Side-chain changes in a nanobody against kinesin light chain

The starting design was a 122-residue nanobody (VHH), modelled against a largely helical stretch of kinesin light chain from Dikarya.

Target: MGNLARTYSDQGRLDEAEKLEVQVLDSRKRLLGDKHPDTLLSMGNLAATHRDLDRWQEAEDLATRCFFLRVKVLGKQHPKTLVALNRLVMIYEHNGKPEAAEVLKEGGTLKDASVV

Starting nanobody: QVQLQESGGGLVQAGGSLRLSCAVSGSSFSIFLMGWYRQAPGKQREFVASIFRFGDEGYRDSVKGRFTISRDNAKNTVYLQMNSLKPEDTAVYYCNALLFPRNRYGSLEAYWGQGTQVTVSS

Computed backbone of the complex, before any changes:
């Protein structure tokens, strides 16, 4: 089911991808719980599909939850957490929340020389 | 209504120390990220330090090793211990929080304190 949703997304069939991703996410939440890596992956994928469908408030809500849980489970420096942060910043900027976006960029990232 | 209140600012000589406090009050909310920003006269506001709910910390390079952010979860309070202060650290320091209002996880909102003056004399 996840591979079919990715295929639909690659073909630009975003409404079909969204429907499958909702089903996958719901199933993973029930079977694995909200914090499981596969559930978090599904949250990120659905948030990206919502953004691509121009459903920005839905994308914001889900991307915020995904980032919150990835910081909790993996920590802020983990590559998957950084991916979630970058998506979230773009969404907040688009949604007219530049102060929240700025705080996320400044306070949520490493700004020292070790970040390359 | 969520409110942030800073305290602990003042006048100190170069090389000295200050400890800033920021308490978050109000009805239902969950804090995700708290931090300190500062603004010197004629300059842009700049990031100083932050701490995630889960303990991860971040610092501006120029304060790393001199400033320490910490949190008291029971009091919804964040602290900034500022050591080895320099005249360049003179600014109004603002507390910031990203939080979920009314404990409804979905969107973060940014809240700011009124600021506290820190003056470091040479």
């Amino acid at each position: 089911m996840g591979n079919l949703a990715r295929t639909y997304s690659d073909q630009g069939r975003l409404d079909e991808a969204e429907k499958l991703e909702v089903q996958v996410l719901d199933s993973r939440k029930r079977l694995l719980g909200d914090k499981h890596p596969d559930t978090l992956l599904s949250m990120g994928n659905l948030a990206a599909t919502h953004r691509d469908l121009d459903r920005w408030q839905e994308a914001e809500d889900l991307a915020t939850r995904c980032f919150f849980l990835r910081v909790k489970v993996l920590g802020k420096q983990h590559p998957k957490t950084l991916v979630a942060l970058n998506r979230l910043v773009m969404i907040y900027e688009h949604n007219g929340k530049p102060e929240a976006a700025e705080v996320l960029k400044e306070g949520g990232t490493l700004k020292d020389a070790s970040v390359v | 209504q969520v409110q942030l209140q800073e305290s602990g600012g003042g006048l100190v000589q170069a090389g000295g120390s200050l400890r800033l406090s920021c308490a978050v009050s109000g009805s239902s909310f969950s804090i995700f990220l708290m931090g300190w920003y500062r603004q010197a006269p004629g300059k842009q506001r700049e990031f100083v330090a932050s701490i995630f709910r889960f303990g991860d910390e971040g610092y501006r390079d120029s304060v790393k090793g001199r400033f320490t952010i910490s949190r008291d979860n029971a009091k919804n309070t964040v602290y900034l211990q500022m050591n080895s202060l320099k005249p360049e650290d003179t600014a109004v320091y603002y507390c910031n929080a990203l939080l979920f209002p009314r404990n409804r996880y979905g969107s973060l909102e940014a809240y700011w304190g009124q600021g506290t003056q820190v003056t470091v004399s040479s």

Residues are numbered sequentially along each chain, not by an antibody scheme. The nanobody's Phe32, Phe54, Phe100 and Tyr105 gathered around target Phe68, while its CDR2 loop reached target Lys76. In CDR3, Leu98 lay on target Ala100, Val103 and Leu104, and Ser107 hydrogen-bonded to target Gln57, Glu60 and Asp61.

All structures and changes in binding described here were computed, not measured. Each variant was compared with the parent sequence, the best design up to that point. Residues belong to the nanobody unless identified as the target's.

1. The Arg104Ser and Glu109Asp variant was predicted to be about as able to bind as the parent sequence, which was retained. Position 104 made no lasting contact with either side chain. Asp109 formed a new salt bridge with target Lys97, to no evident benefit.

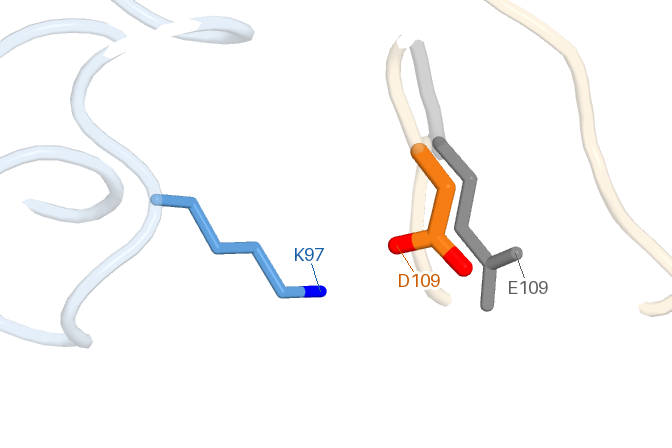
Glu109Asp beside target Lys97, with the old side chain gray, the new one orange and target residues blue. The close-ups each come from a single predicted structure, whose polar contacts are dashed; the text follows the consensus of the predictions, so the two can differ.

2. The predicted affinity conferred by Phe52Tyr and Ala110Leu far exceeded that of the parent sequence, and both were carried forward. Tyr52 in CDR2 kept target Val71 and Lys76, exchanging target Gly108 for Phe67 and Gly107. In CDR3, where alanine had only grazed target Ala100, Leu110 covered target Glu99, Ala100 and Val103. Burying more nonpolar surface probably helped, although neither mutation was tested alone.

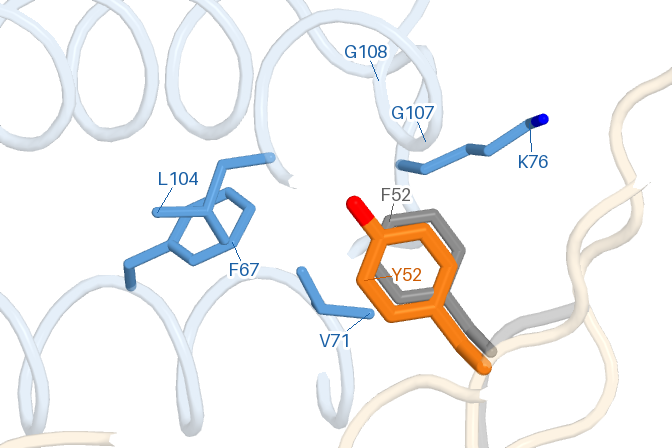
Phe52Tyr among target Phe67, Val71, Lys76 and Gly107.

3. The Asp56Thr and Gly58Asn variant, modelled with the target, seemed a weaker binder and was dropped. Thr56 still touched target Lys76 but lost aspartate's hydrogen bond to its backbone, and a charge suited to lysine. Asn58 added hydrogen bonds to target Lys76 and Gly107, apparently without compensating.

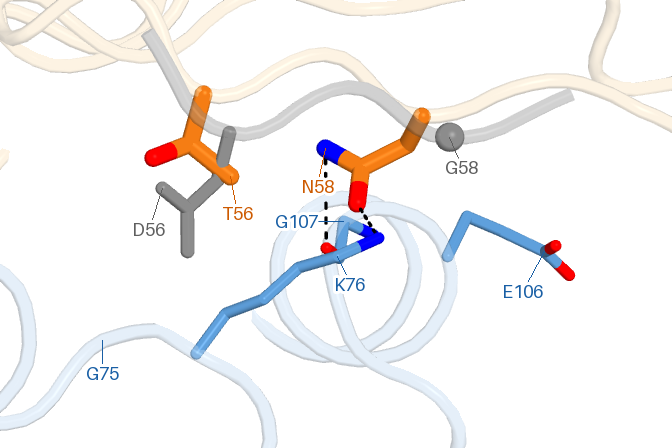
Asp56Thr and Gly58Asn near target Lys76 and Gly107.

4. Leu33Ile with Leu108Ile was expected to leave the nanobody less able to bind, and was not kept. Position 33 in CDR1 remained marginal. Ile108 still met target Tyr92 but lost the backbone hydrogen bond to it and the packing on target Thr64. Branching nearer the backbone may have fitted poorly here.

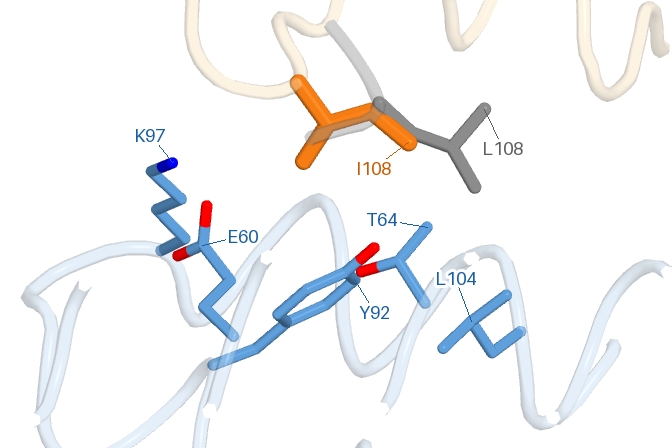
Leu108Ile beside target Thr64 and Tyr92.

5. With Tyr105Pro and Leu108Lys, predicted affinity trailed far behind that of the parent sequence, which stood. No reliable pose emerged, so the new contacts were unknown. Proline removed a ring from target Phe68 and constrained CDR3, while lysine brought charge where leucine had lain on target Thr64 and Tyr92. Either could have been damaging.

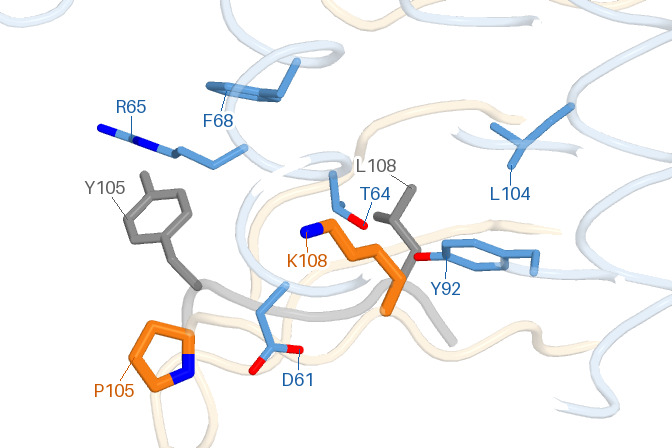
Tyr105Pro and Leu108Lys laid onto the earlier design's pose, near target Thr64, Phe68 and Tyr92.

6. The Phe32Ala and Glu57Thr variant seemed no different as a binder in the model, and was not adopted. Ala32 kept target Phe68 but lost Phe67, and position 57 lost its backbone hydrogen bond to target Lys76. Tyr52 and Leu108 gained contact with target Phe68, perhaps offsetting the losses.

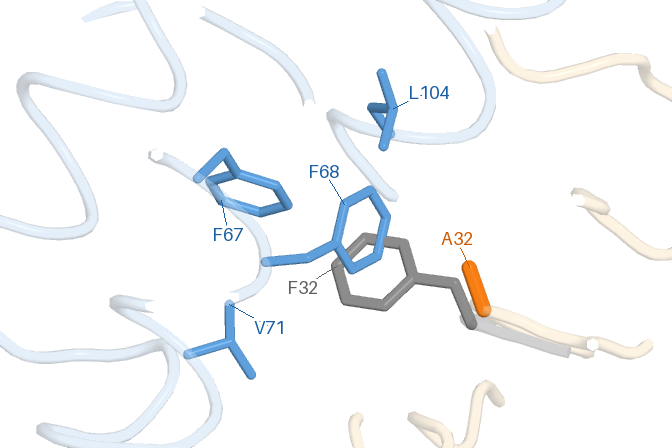
Phe32Ala facing target Phe67 and Phe68.

7. Tyr52Trp with Leu108Trp was predicted to leave the nanobody much less able to bind, and was discarded. Trp52 gained target Phe68 but left Lys76, and Asp56 lost its hydrogen bond there. Trp108 abandoned target Tyr92 for residues including Asp61, Arg65 and Phe68. The bulky rings made new contacts, but apparently disturbed the existing fit.

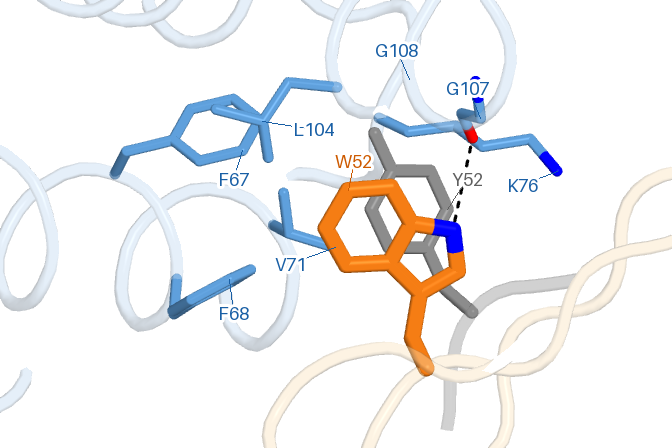
Tyr52Trp among target Phe67, Phe68, Val71 and Lys76.

8. The computed affinity conferred by Phe32Val and Gly58Pro fell far below that of the parent sequence, which remained. Val32 did not reach target Phe67. Pro58 touched target Gly107, but neighboring Glu57 lost its backbone hydrogen bond to target Lys76, suggesting that the rigid proline reshaped CDR2.

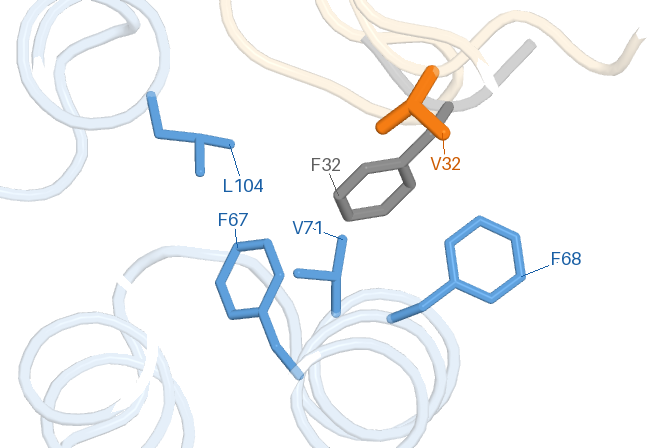
Phe32Val near target Phe67, Phe68 and Val71.

9. The Phe32Trp and Leu33Asn variant, once modelled, seemed a much weaker binder and was set aside. Both new residues touched target Phe68, but position 32 lost target Phe67, and Phe54 and Phe100 lost their hold on target Phe68. The aromatic cluster may have been crowded apart.

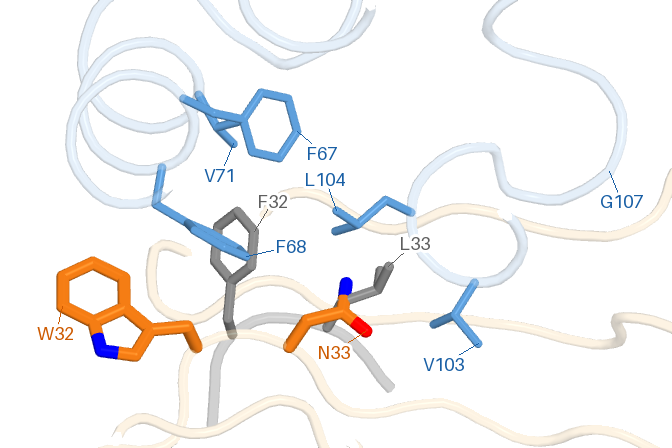
Phe32Trp and Leu33Asn near target Phe67, Phe68 and Val103.

10. Phe32Gln with Tyr52Ile was expected to reduce binding, and neither was kept. Polar Gln32 lost target Phe67. Ile52 lay on target Phe67, Phe68 and Val71 but no longer reached Lys76 or Gly107, suggesting that it was too short to bridge the site as tyrosine had.

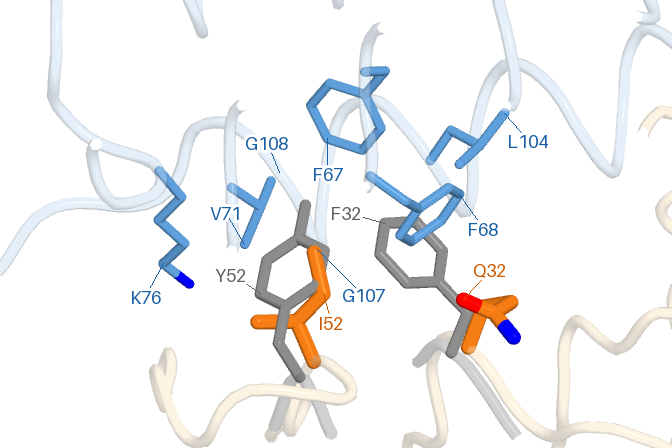
Phe32Gln and Tyr52Ile near target Phe67, Phe68, Val71 and Lys76.

11. Predicted affinity with Tyr105Glu and Leu110Arg was far below that of the parent sequence, which was kept. The complex could not be modelled with confidence. Both mutations put charge where side chains had packed, on target Phe68 and around target Val103 respectively, and burying charge is usually costly.

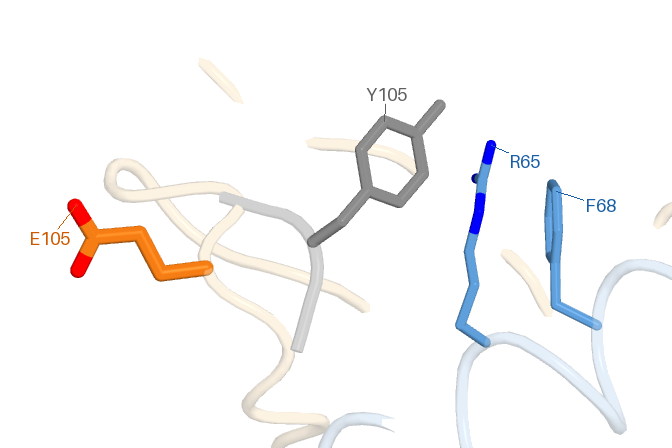
Tyr105Glu laid onto the earlier design's pose, near target Arg65 and Phe68.

12. The Ser50Asn and Gly106Leu variant seemed a stronger binder in the model and became the parent sequence. In CDR2, serine had only brushed target Gly107, whereas the longer Asn50 hydrogen-bonded to the backbone of target Glu106. In CDR3, Leu106 packed against target Asp61, which glycine had scarcely touched. Either new contact, or both, could explain the gain.

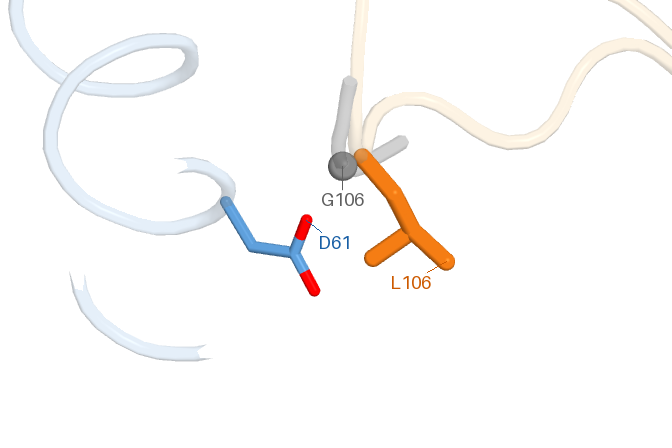
Gly106Leu beside target Asp61.

13. Phe32Ala with Gly58Asn was predicted to leave the nanobody far less able to bind, and was dropped. Ala32 lost target Phe67 and Val71, while Phe54 left target Phe68 and Val71. Asn58 touched target Gly107, but Glu57 lost its bond to target Lys76. Since Ala32 was tolerated in variant 6, its cost seemed to depend on the surrounding sequence.

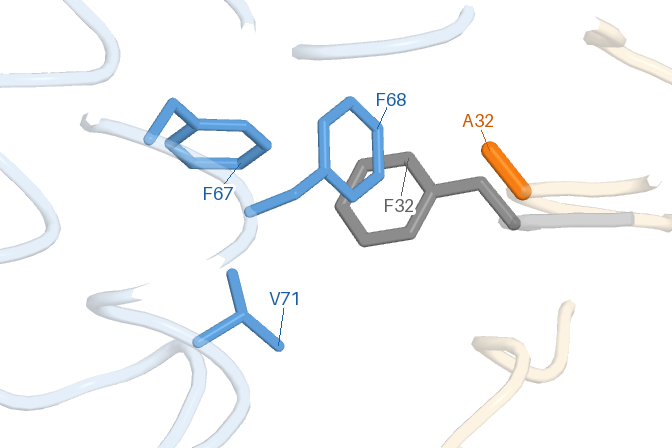
Phe32Ala facing target Phe67, Phe68 and Val71.

14. The predicted affinity conferred by Glu57Thr and Gly58Asn roughly equalled that of the parent sequence, which stayed. Thr57 preserved the backbone hydrogen bond to target Lys76 and Asn58 added another, although Leu106 left target Asp61. Tolerance of Asn58 here hinted that its partner mutations contributed to the losses in variants 3 and 13.

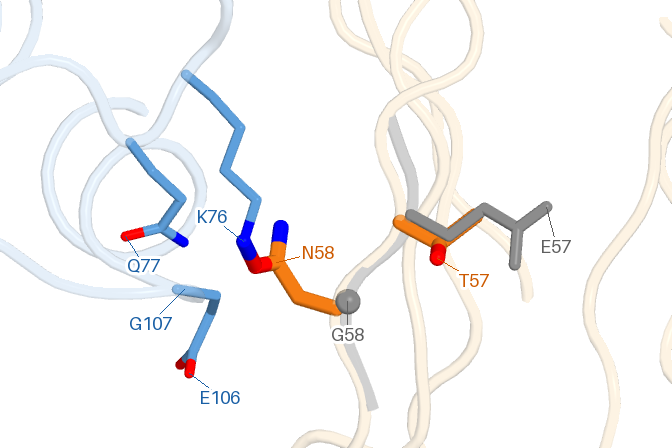
Glu57Thr and Gly58Asn near target Lys76 and Gly107.

15. The Phe54Leu and Leu110Ser variant was modelled as a far weaker binder, with no dependable pose, and was discarded. Phe54 had covered target Phe68, Val71 and Lys72, and Leu110 the patch around target Val103. Shrinking both probably sacrificed too much buried surface.

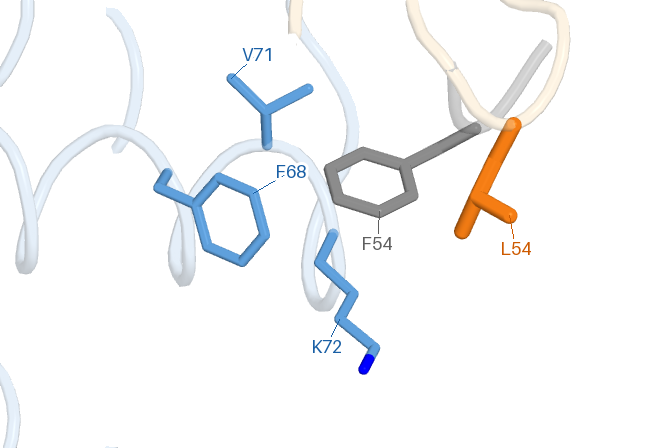
Phe54Leu laid onto the earlier design's pose, near target Phe68, Val71 and Lys72.

16. Leu33Ile with Arg53Gly was expected to leave binding about the same, and was not adopted. Ile33 merely skimmed target Leu104, and Gly53 gave up arginine's seemingly dispensable contact with target Phe68. This tolerance pointed to Leu108Ile as the likelier cause of the loss in variant 4.

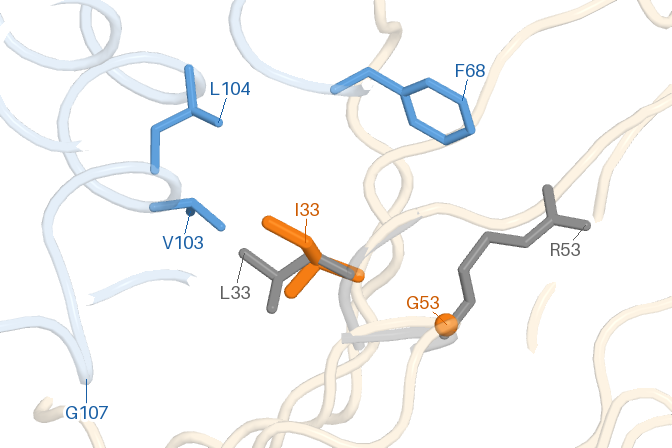
Leu33Ile and Arg53Gly near target Phe68, Val103 and Leu104.

17. With Tyr105Met and Leu110Arg, predicted affinity fell far short of that of the parent sequence, which was retained. No trustworthy pose was found. Uncharged methionine did not rescue the pairing seen in variant 11, casting suspicion on Arg110, although both variants also lacked the Tyr105 ring against target Phe68.

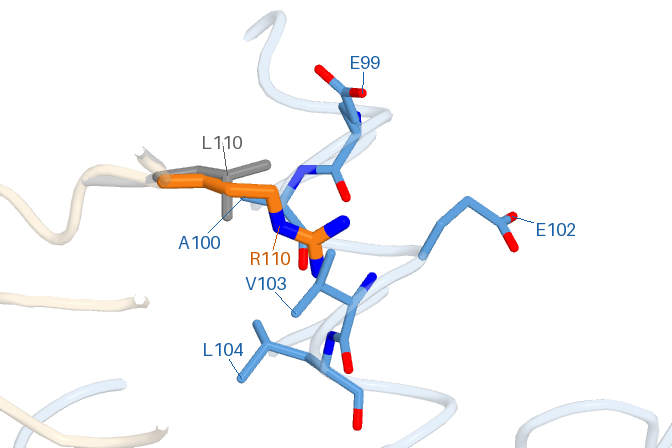
Leu110Arg laid onto the earlier design's pose, near target Glu99, Ala100 and Val103.

The best design was variant 12, carrying Ser50Asn, Phe52Tyr, Gly106Leu and Ala110Leu. It had a confidently modelled interface and was predicted to bind far better than the starting nanobody.

Final nanobody: QVQLQESGGGLVQAGGSLRLSCAVSGSSFSIFLMGWYRQAPGKQREFVANIYRFGDEGYRDSVKGRFTISRDNAKNTVYLQMNSLKPEDTAVYYCNALLFPRNRYLSLELYWGQGTQVTVSS

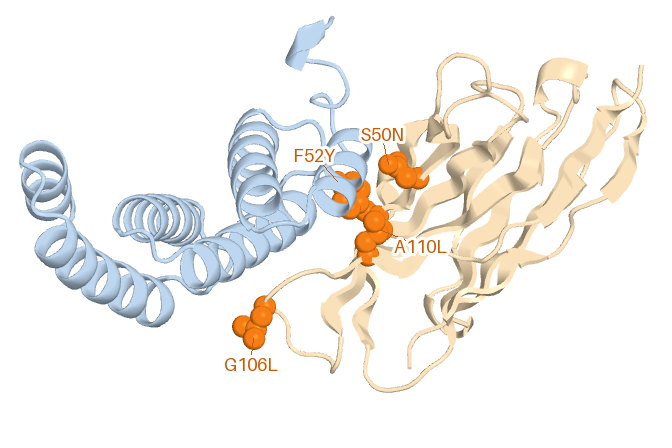
The whole final complex, with the target pale blue, the nanobody pale orange and side chains that differ from the start as orange spheres.

The predictions favored covering two nonpolar patches on this target. Target Phe67, Phe68 and Val71 suited aromatic side chains: phenylalanine at nanobody positions 32, 54 and 100, and tyrosine at 52 and 105. Target Ala100, Val103 and Leu104 suited leucines at 98 and 110, with Leu108 nearby on target Thr64 and Tyr92. Around these patches, the favored design placed Asp56 against target Lys76, Asn50 against the backbone of target Glu106, and Ser107 and Leu106 by target Asp61.

The predictions disfavored variants with charge at 105, 108 or 110, tryptophan at 32, 52 or 108, or proline at 58 or 105, though paired mutations left individual blame uncertain. Positions 53, 57, 104 and 109 appeared more forgiving. Added contacts were generally not favored when they displaced the established packing.